Side-chain swaps in a minibinder against ribonuclease VapC

Target, ribonuclease VapC: MSLYYIDTSAALKLLAQESHSRAFAAFYDESTGASWVSSTLLRIQVIRAVSRAMPAALPDARALLLAFSYVSIDDEVVDAAMNEPDRMLRSLDAIHLATARVLGPDLDGLATYDDRLAAAAKDAGIPVIDPRG

Starting minibinder, 74 residues: EEEEEEEEEEEEEEFMKLIDKYYEKGKGNPPFGYLLFAIFDDYKDTNDFEYYLEMIEEVAKDFGVEPVEEEEEQ

Predicted complex (target, then binder):
Amino acid sequence: MSLYYIDTSAALKLLAQESHSRAFAAFYDESTGASWVSSTLLRIQVIRAVSRAMPAALPDARALLLAFSYVSIDDEVVDAAMNEPDRMLRSLDAIHLATARVLGPDLDGLATYDDRLAAAAKDAGIPVIDPRG
Amino acid sequence: EEEEEEEEEEEEEEFMKLIDKYYEKGKGNPPFGYLLFAIFDDYKDTNDFEYYLEMIEEVAKDFGVEPVEEEEEQ
Repeated sequence: MSLYYIDTSAALKLLAQESHSRAFAAFYDESTGASWVSSTLLRIQVIRAVSRAMPAALPDARALLLAFSYVSIDDEVVDAAMNEPDRMLRSLDAIHLATARVLGPDLDGLATYDDRLAAAAKDAGIPVIDPRG
Repeated sequence: EEEEEEEEEEEEEEFMKLIDKYYEKGKGNPPFGYLLFAIFDDYKDTNDFEYYLEMIEEVAKDFGVEPVEEEEEQ
């Protein structure tokens, strides 16, 4: 059973027709039985982004978000975020990476299309999921 | 052009005041405080006041912090 972390950029690929959306949707659909996890921050980020850019997709966004499990932002996550060595990572992305680190060695991959988060995840030894096409 | 820069500075000051009020209402809770300042950092990159204000409100709700109402000073 695979455990995958997902950030906002990857989640939006499933809701909109963007670059690589077809490739990621195929990966997502083929990953039957996988557990998808994110930060509680993801719900806020996705709903605010969809509300602004494509409000007609809000029902789809809410349905997608129900499929994920969420980790709360607690002292352990914050400590990990504050100790992140990559100072070029944005503060909200540091929360995503910190949450992924707290999930530990059981995490099989982190899905993102944000270049900074992807680079930081690779430096942390976390496989990046970003199929292209 | 100079008027636009002054408006952005005033908006940023208003946003920081809201951050400070939420921080006080959260009683210095470290995870909440970190989130408030992380949101401010991202706001400064985009200058999208409404988007990040709504994000603060949602984060505050998750931490059980009551909304701050915007009122003019006397």

The site is mostly helical. One side offers the target's Ile73, Val78, Ala81, Met82, Leu92 and Ile95, bordered by Asp74, Asp75, Asp79, Arg90 and Ser91, and faces the binder's second helix. The other offers target Thr40, Ile44, Arg48, Ala49 and Arg52, and faces the third helix. All structures and binding outcomes here are computed, not measured. Every swap is in the binder, and each mutant is compared with the baseline, the best design so far.

1. Problem: What is the likely effect of Asp62 to Leu? Solution: A predicted gain in binding. Asp62, in the third helix, only grazes target Arg43 and Ile44, whereas Leu rests against target Thr40. Binder Ala38 and Ile39 also gain contact with target Leu92. A nonpolar side chain probably suits this spot because it sheds water more easily than a carboxylate. This mutant becomes the baseline.

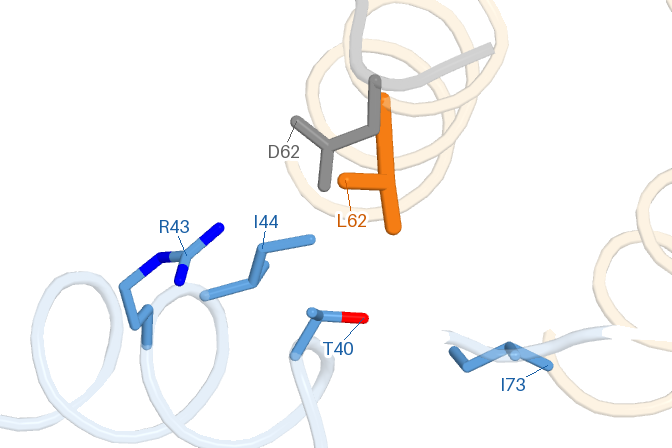
Asp62 to Leu near target Thr40, Arg43, Ile44 and Ile73, with the old side chain gray, the new one orange and target residues blue. Each close-up shows one of several predicted models, with close polar atoms joined by dashes; the text follows the consensus of the predictions, so the two can differ.

2. Problem: Tighter or looser binding after Glu54 to Asp? Solution: Neither, by prediction. Both acids form a salt bridge from the third helix to target Arg48, and Asp also packs against it. The charge pairing apparently tolerates either length. Glu54 stays.

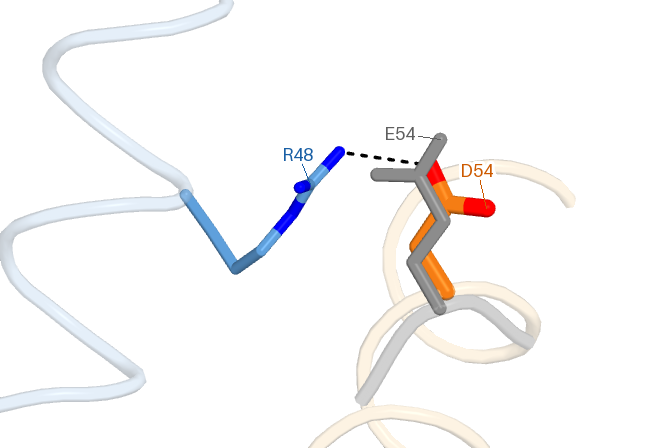
Glu54 to Asp beside target Arg48.

3. Problem: Does Asp42 to Met make the binder bind better? Solution: No, it is predicted to bind worse. Asp42, in the second helix, hydrogen-bonds to the backbone of target Ser91 and Leu92. Met lies against target Arg90 and Leu92 but loses those bonds, and binder Ile39 loses contact with target Leu92. Nonpolar packing seems a poor trade for satisfying the backbone.

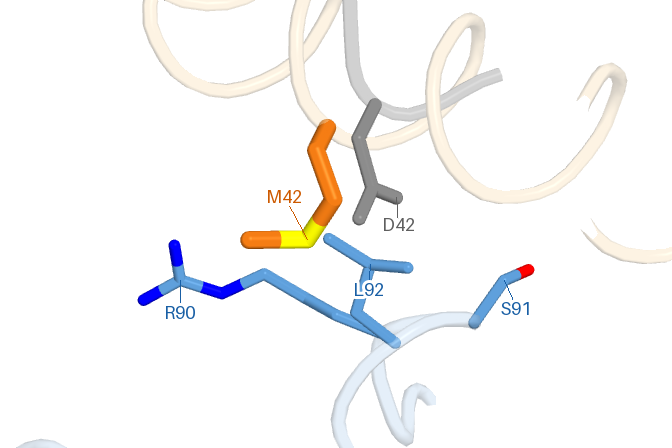
Asp42 to Met beside target Arg90, Ser91 and Leu92.

4. Problem: Would one expect the Asp41 to Asn mutant to bind less well than the baseline? Solution: No, comparable binding is expected. The second helix loses a hydrogen bond to target Ser91, which Asn only brushes, while binder Asp42 gains contact with that serine. The bond may be worth little, or the new contact may offset it. The swap is not kept.

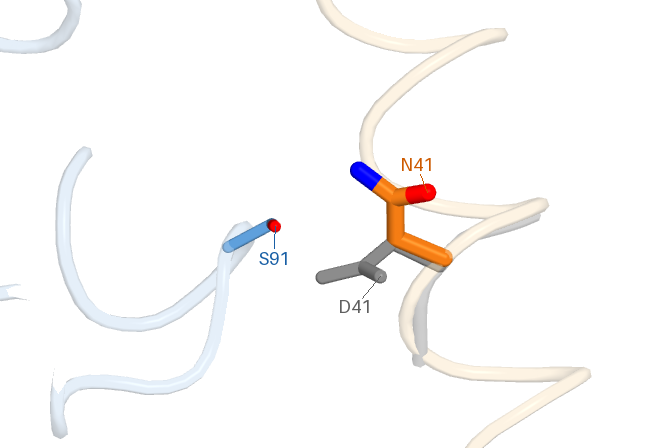
Asp41 to Asn beside target Ser91.

5. Problem: What is the likely effect of Leu35 to Asp? Solution: A large predicted loss. Leu35, in the second helix, nestles against target Ile73 and Ile95. The mutant cannot be placed reliably on the target, so its contacts are unknown. Burying a charge between two isoleucines is the probable cost.

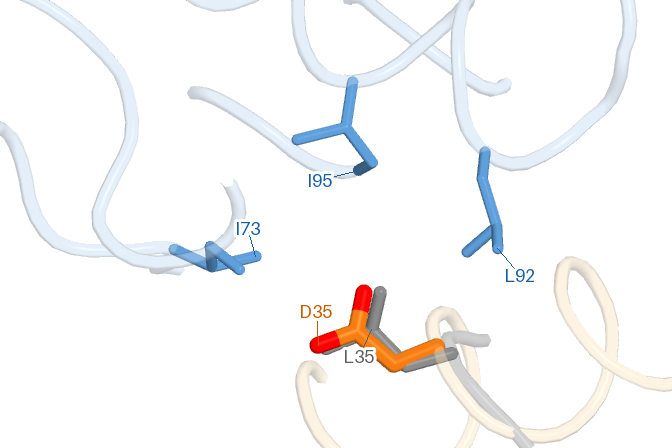
Leu35 to Asp, laid onto the earlier design's pose, near target Ile73, Leu92 and Ile95.

6. Problem: Tighter or looser after Asp42 to Asn? Solution: Looser, as modelled. Asn still touches target Leu92 but loses the backbone hydrogen bonds to target Ser91 and Leu92. Binder Pro31 loses target Asp75, and binder Met55 trades target Ile44 for Gln45. Since both Met and the similarly shaped Asn fall short, the carboxylate itself seems to matter.

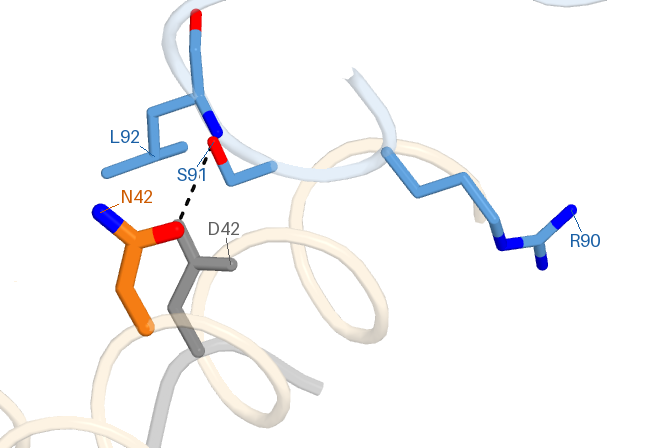
Asp42 to Asn beside target Arg90, Ser91 and Leu92.

7. Problem: Does Leu62 to Gln improve binding? Solution: No, predicted binding falls. Gln leans on target Ile44 in place of Thr40, and binder Met55 gains contact with target Leu92 while Ile39 loses it. Leu now beats both a charged and a neutral polar residue here, which suggests a nonpolar preference.

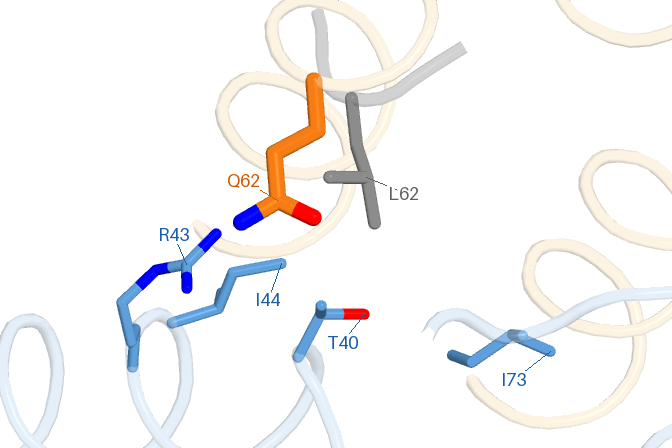
Leu62 to Gln near target Thr40, Arg43, Ile44 and Ile73.

8. Problem: Would one expect the Tyr51 to Asp mutant to bind less well? Solution: Yes, weaker binding is expected. Tyr51, in the third helix, lies against target Arg48 and Arg52. Asp forms salt bridges with both and a backbone hydrogen bond with Arg48, though binder Ile39 loses target Leu92. Exposed salt bridges compete with water, and these probably cannot replace a broad ring against the arginines.

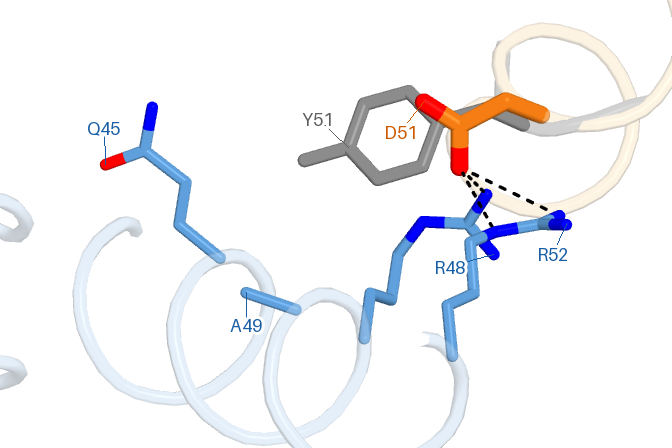
Tyr51 to Asp near target Gln45, Arg48, Ala49 and Arg52.

9. Problem: What is the likely effect of Pro31 to Tyr, Tyr34 to Phe and Asp42 to Ser together? Solution: A large predicted loss. In the baseline's second helix, Pro31 meets target Asp74, Asp75 and Val78, Tyr34 covers target Val78, Ala81, Met82 and Ile95, and Asp42 bonds to the target's backbone. The mutant has no dependable bound structure. Crowding at 31 and the missing carboxylate at 42 are plausible causes, but no swap is isolated.

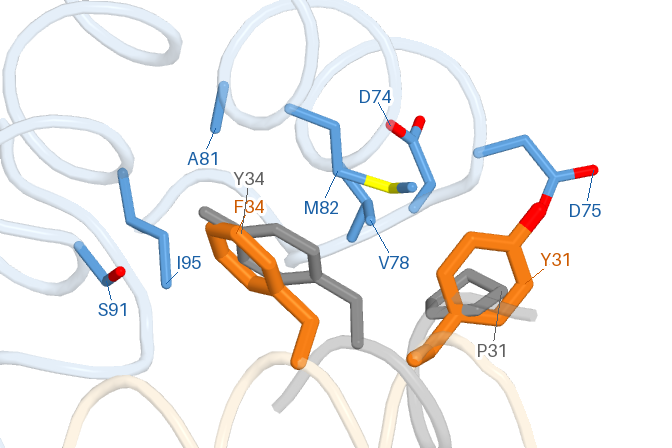
Pro31 to Tyr and Tyr34 to Phe near target Asp74, Asp75, Val78, Ala81, Met82 and Ile95.

10. Problem: Tighter or looser after Pro30 to Lys, Asp41 to Glu and Glu58 to Asp? Solution: Tighter, by prediction. Pro30, in the second helix, scarcely reaches target Asp75, whereas Lys lies along target Val78 and forms a salt bridge with Asp79. Glu41 keeps the hydrogen bond to target Ser91. Asp58, in the third helix, still touches target Ile44 and adds a salt bridge with Arg48. The new charge pairs may explain the gain, though the credit cannot be divided. All three swaps enter the baseline.

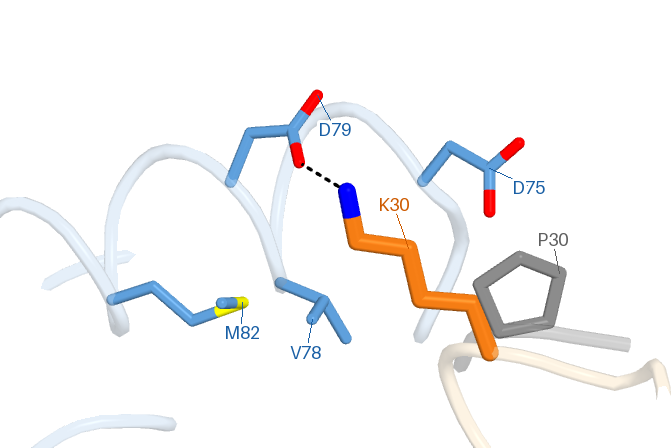
Pro30 to Lys near target Asp75, Val78, Asp79 and Met82.

11. Problem: Does Pro31 to Phe improve binding? Solution: No, it is predicted to bind far worse. Pro31 now fits against target Ile73, Asp74 and Val78, and with Phe no credible pose emerges. Both mutants with an aromatic ring here fare badly, suggesting too little room, although proline may also help shape the helix.

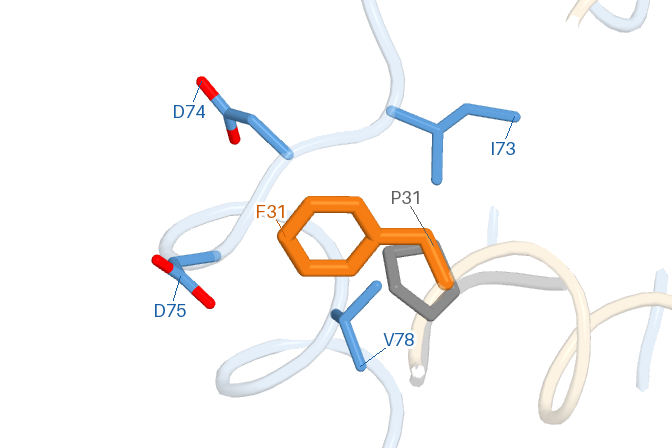
Pro31 to Phe near target Ile73, Asp74, Asp75 and Val78.

12. Problem: Would one expect the Tyr34 to Leu mutant to bind less well? Solution: Yes, weaker binding is expected. Leu keeps target Val78 and Ile95 but no longer reaches Ala81 or Met82. Being hydrophobic is apparently not enough: the side chain must also span the patch.

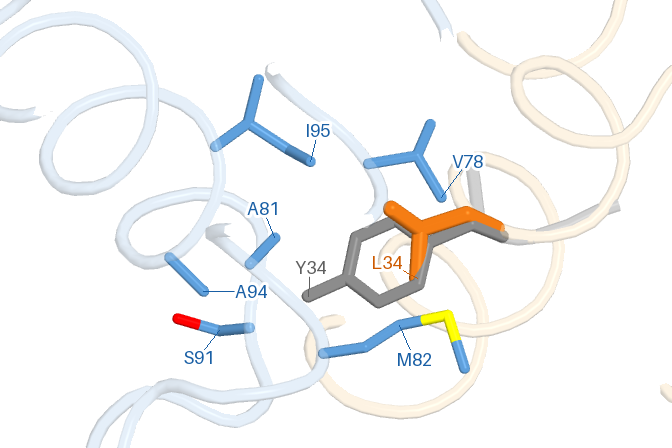
Tyr34 to Leu near target Val78, Ala81, Met82 and Ile95.

13. Problem: What is the likely effect of Tyr34 to Leu, Tyr51 to Asp and Asp58 to Trp together? Solution: A large predicted loss. The swaps remove the ring on the target's hydrophobic patch, the ring on its arginines and an acid paired with its Arg48. No trustworthy pose remains to inspect. The first two swaps each lower predicted binding alone, so their costs may add up, while the share of Trp58 is unknown.

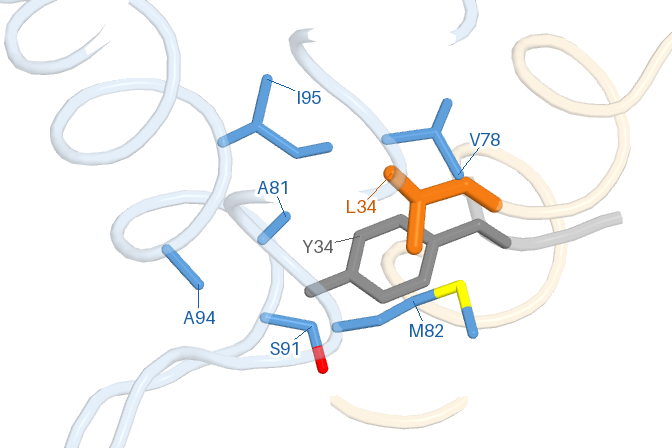
Tyr34 to Leu, one of this mutant's swaps, near target Val78, Ala81, Met82 and Ile95.

14. Problem: Tighter or looser after Tyr51 to Phe? Solution: Much tighter, as modelled. Phe keeps target Arg48 and Arg52 and adds Ala49. Binder Tyr34 and Glu41 gain hydrogen bonds to the backbone of target Ser91, while binder Leu62 loses target Ile44. Without its hydroxyl the ring may seat more snugly, though these modest changes do not fully explain so large a gain. Phe51 joins the baseline.

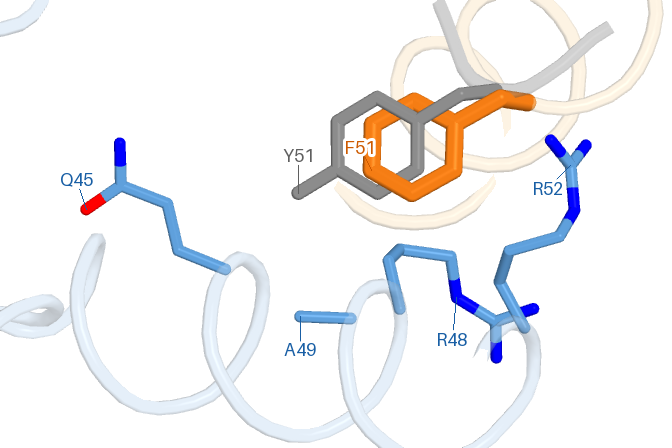
Tyr51 to Phe near target Gln45, Arg48, Ala49 and Arg52.

15. Problem: Do Tyr34 to Phe, Phe51 to Leu and Glu54 to Thr together improve binding? Solution: No, predicted binding drops sharply. Phe34 keeps its packing but loses the backbone bond to target Ser91. Leu51 retains target Arg48 while giving up Ala49 and Arg52, and Thr54 touches target Arg48 without a salt bridge. A weakened hold on the arginines may be responsible, but this mutant cannot separate the swaps.

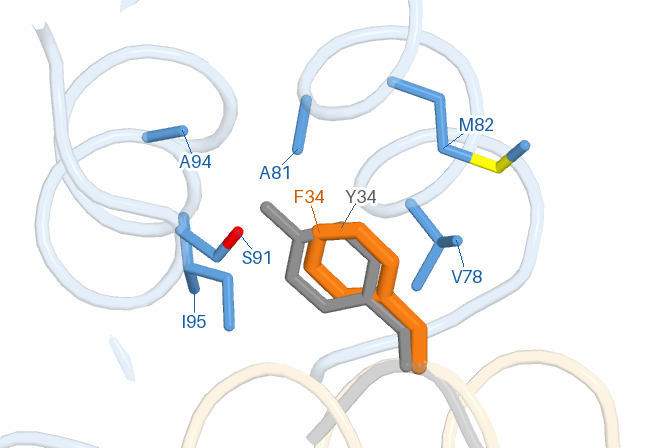
Tyr34 to Phe, one of this mutant's swaps, near target Val78, Ala81, Met82, Ser91 and Ile95.

16. Problem: Would one expect a mutant with Ala38 to Leu, Asp45 to Ser and Phe63 to Leu to bind less well? Solution: Yes, weaker binding is expected. In the second helix, Leu38 adds target Ile95 to its contacts with Ser91 and Leu92, while Ser45 gives up the salt bridge to target Arg90. Position 63 only skims target Ile73 either way. Binder Tyr34 and Glu41 lose their backbone bonds to target Ser91. Extra bulk at 38, the lost charge at 45, or both could be the cause.

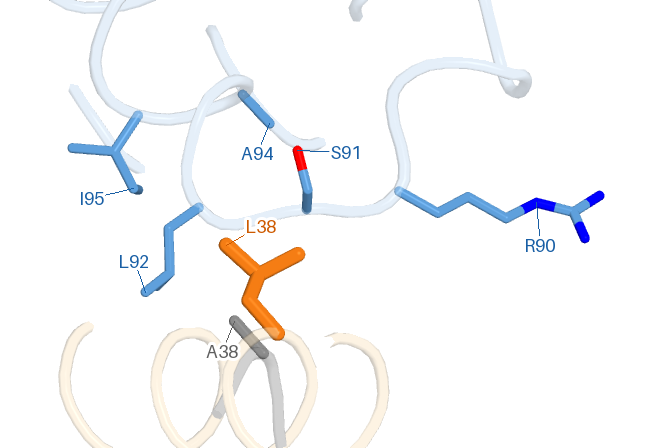
Ala38 to Leu near target Arg90, Ser91, Leu92 and Ile95.

17. Problem: What is the likely effect of Tyr34 to Phe alone? Solution: No real change is predicted. Phe loses the backbone bond to target Ser91 but keeps all the packing, and binder Leu35 gains target Ile95. The ring seems to matter more than the hydroxyl, which points to positions 51 and 54 for the drop in mutant 15. Tyr34 stays.

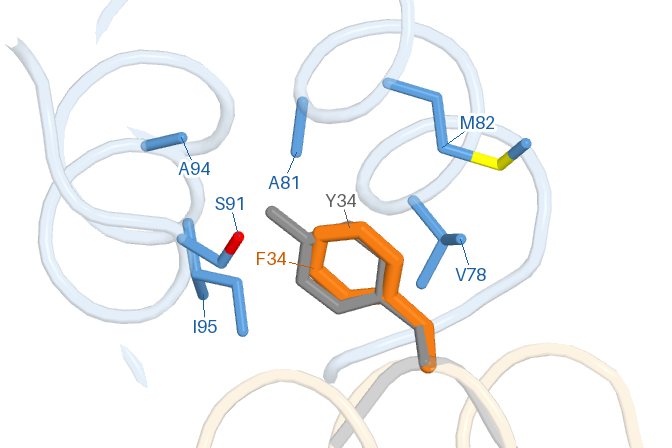
Tyr34 to Phe near target Val78, Ala81, Met82, Ser91 and Ile95.

The best design is mutant 14, carrying Pro30 to Lys, Asp41 to Glu, Tyr51 to Phe, Glu58 to Asp and Asp62 to Leu. Its interface is modelled with confidence, and its predicted binding is far better than the starting design's.

Final sequence: EEEEEEEEEEEEEEFMKLIDKYYEKGKGNKPFGYLLFAIFEDYKDTNDFEFYLEMIEDVAKLFGVEPVEEEEEQ

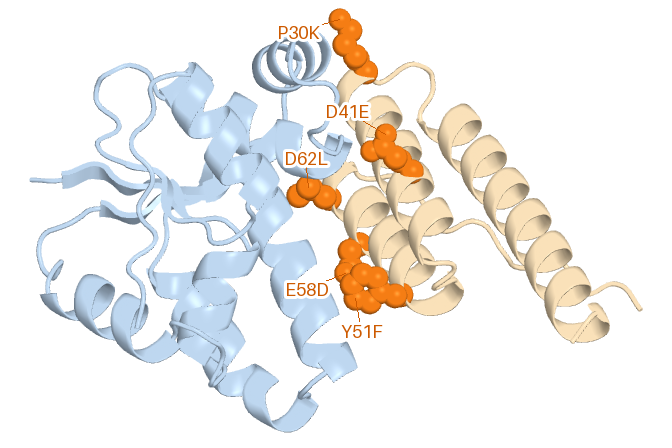
The whole final complex, with the target pale blue, the binder pale orange and side chains that differ from the start as orange spheres.

Against the target's hydrophobic patch, the predictions favor a compact Pro at binder position 31, an aromatic ring at 34, either Tyr or Phe, and nonpolar Leu at 35. Against target Arg48, Ala49 and Arg52, they strongly favor Phe at 51. They also prefer Leu at 62, although it has no steady target contact in the final model.

Around this core, the predictions favor Asp at binder position 42, which ends up paired with target Arg90, and accept either acid at 54 beside target Arg48. Lys30, Glu41 and Asp58 are supported only as a group, as is keeping Ala38 and Asp45. The changes to avoid are a bulky ring at 31, shrinking 34 to Leu, a charge at 35, losing the carboxylate at 42, and trading the ring at 51 for an acid, even one that makes new salt bridges.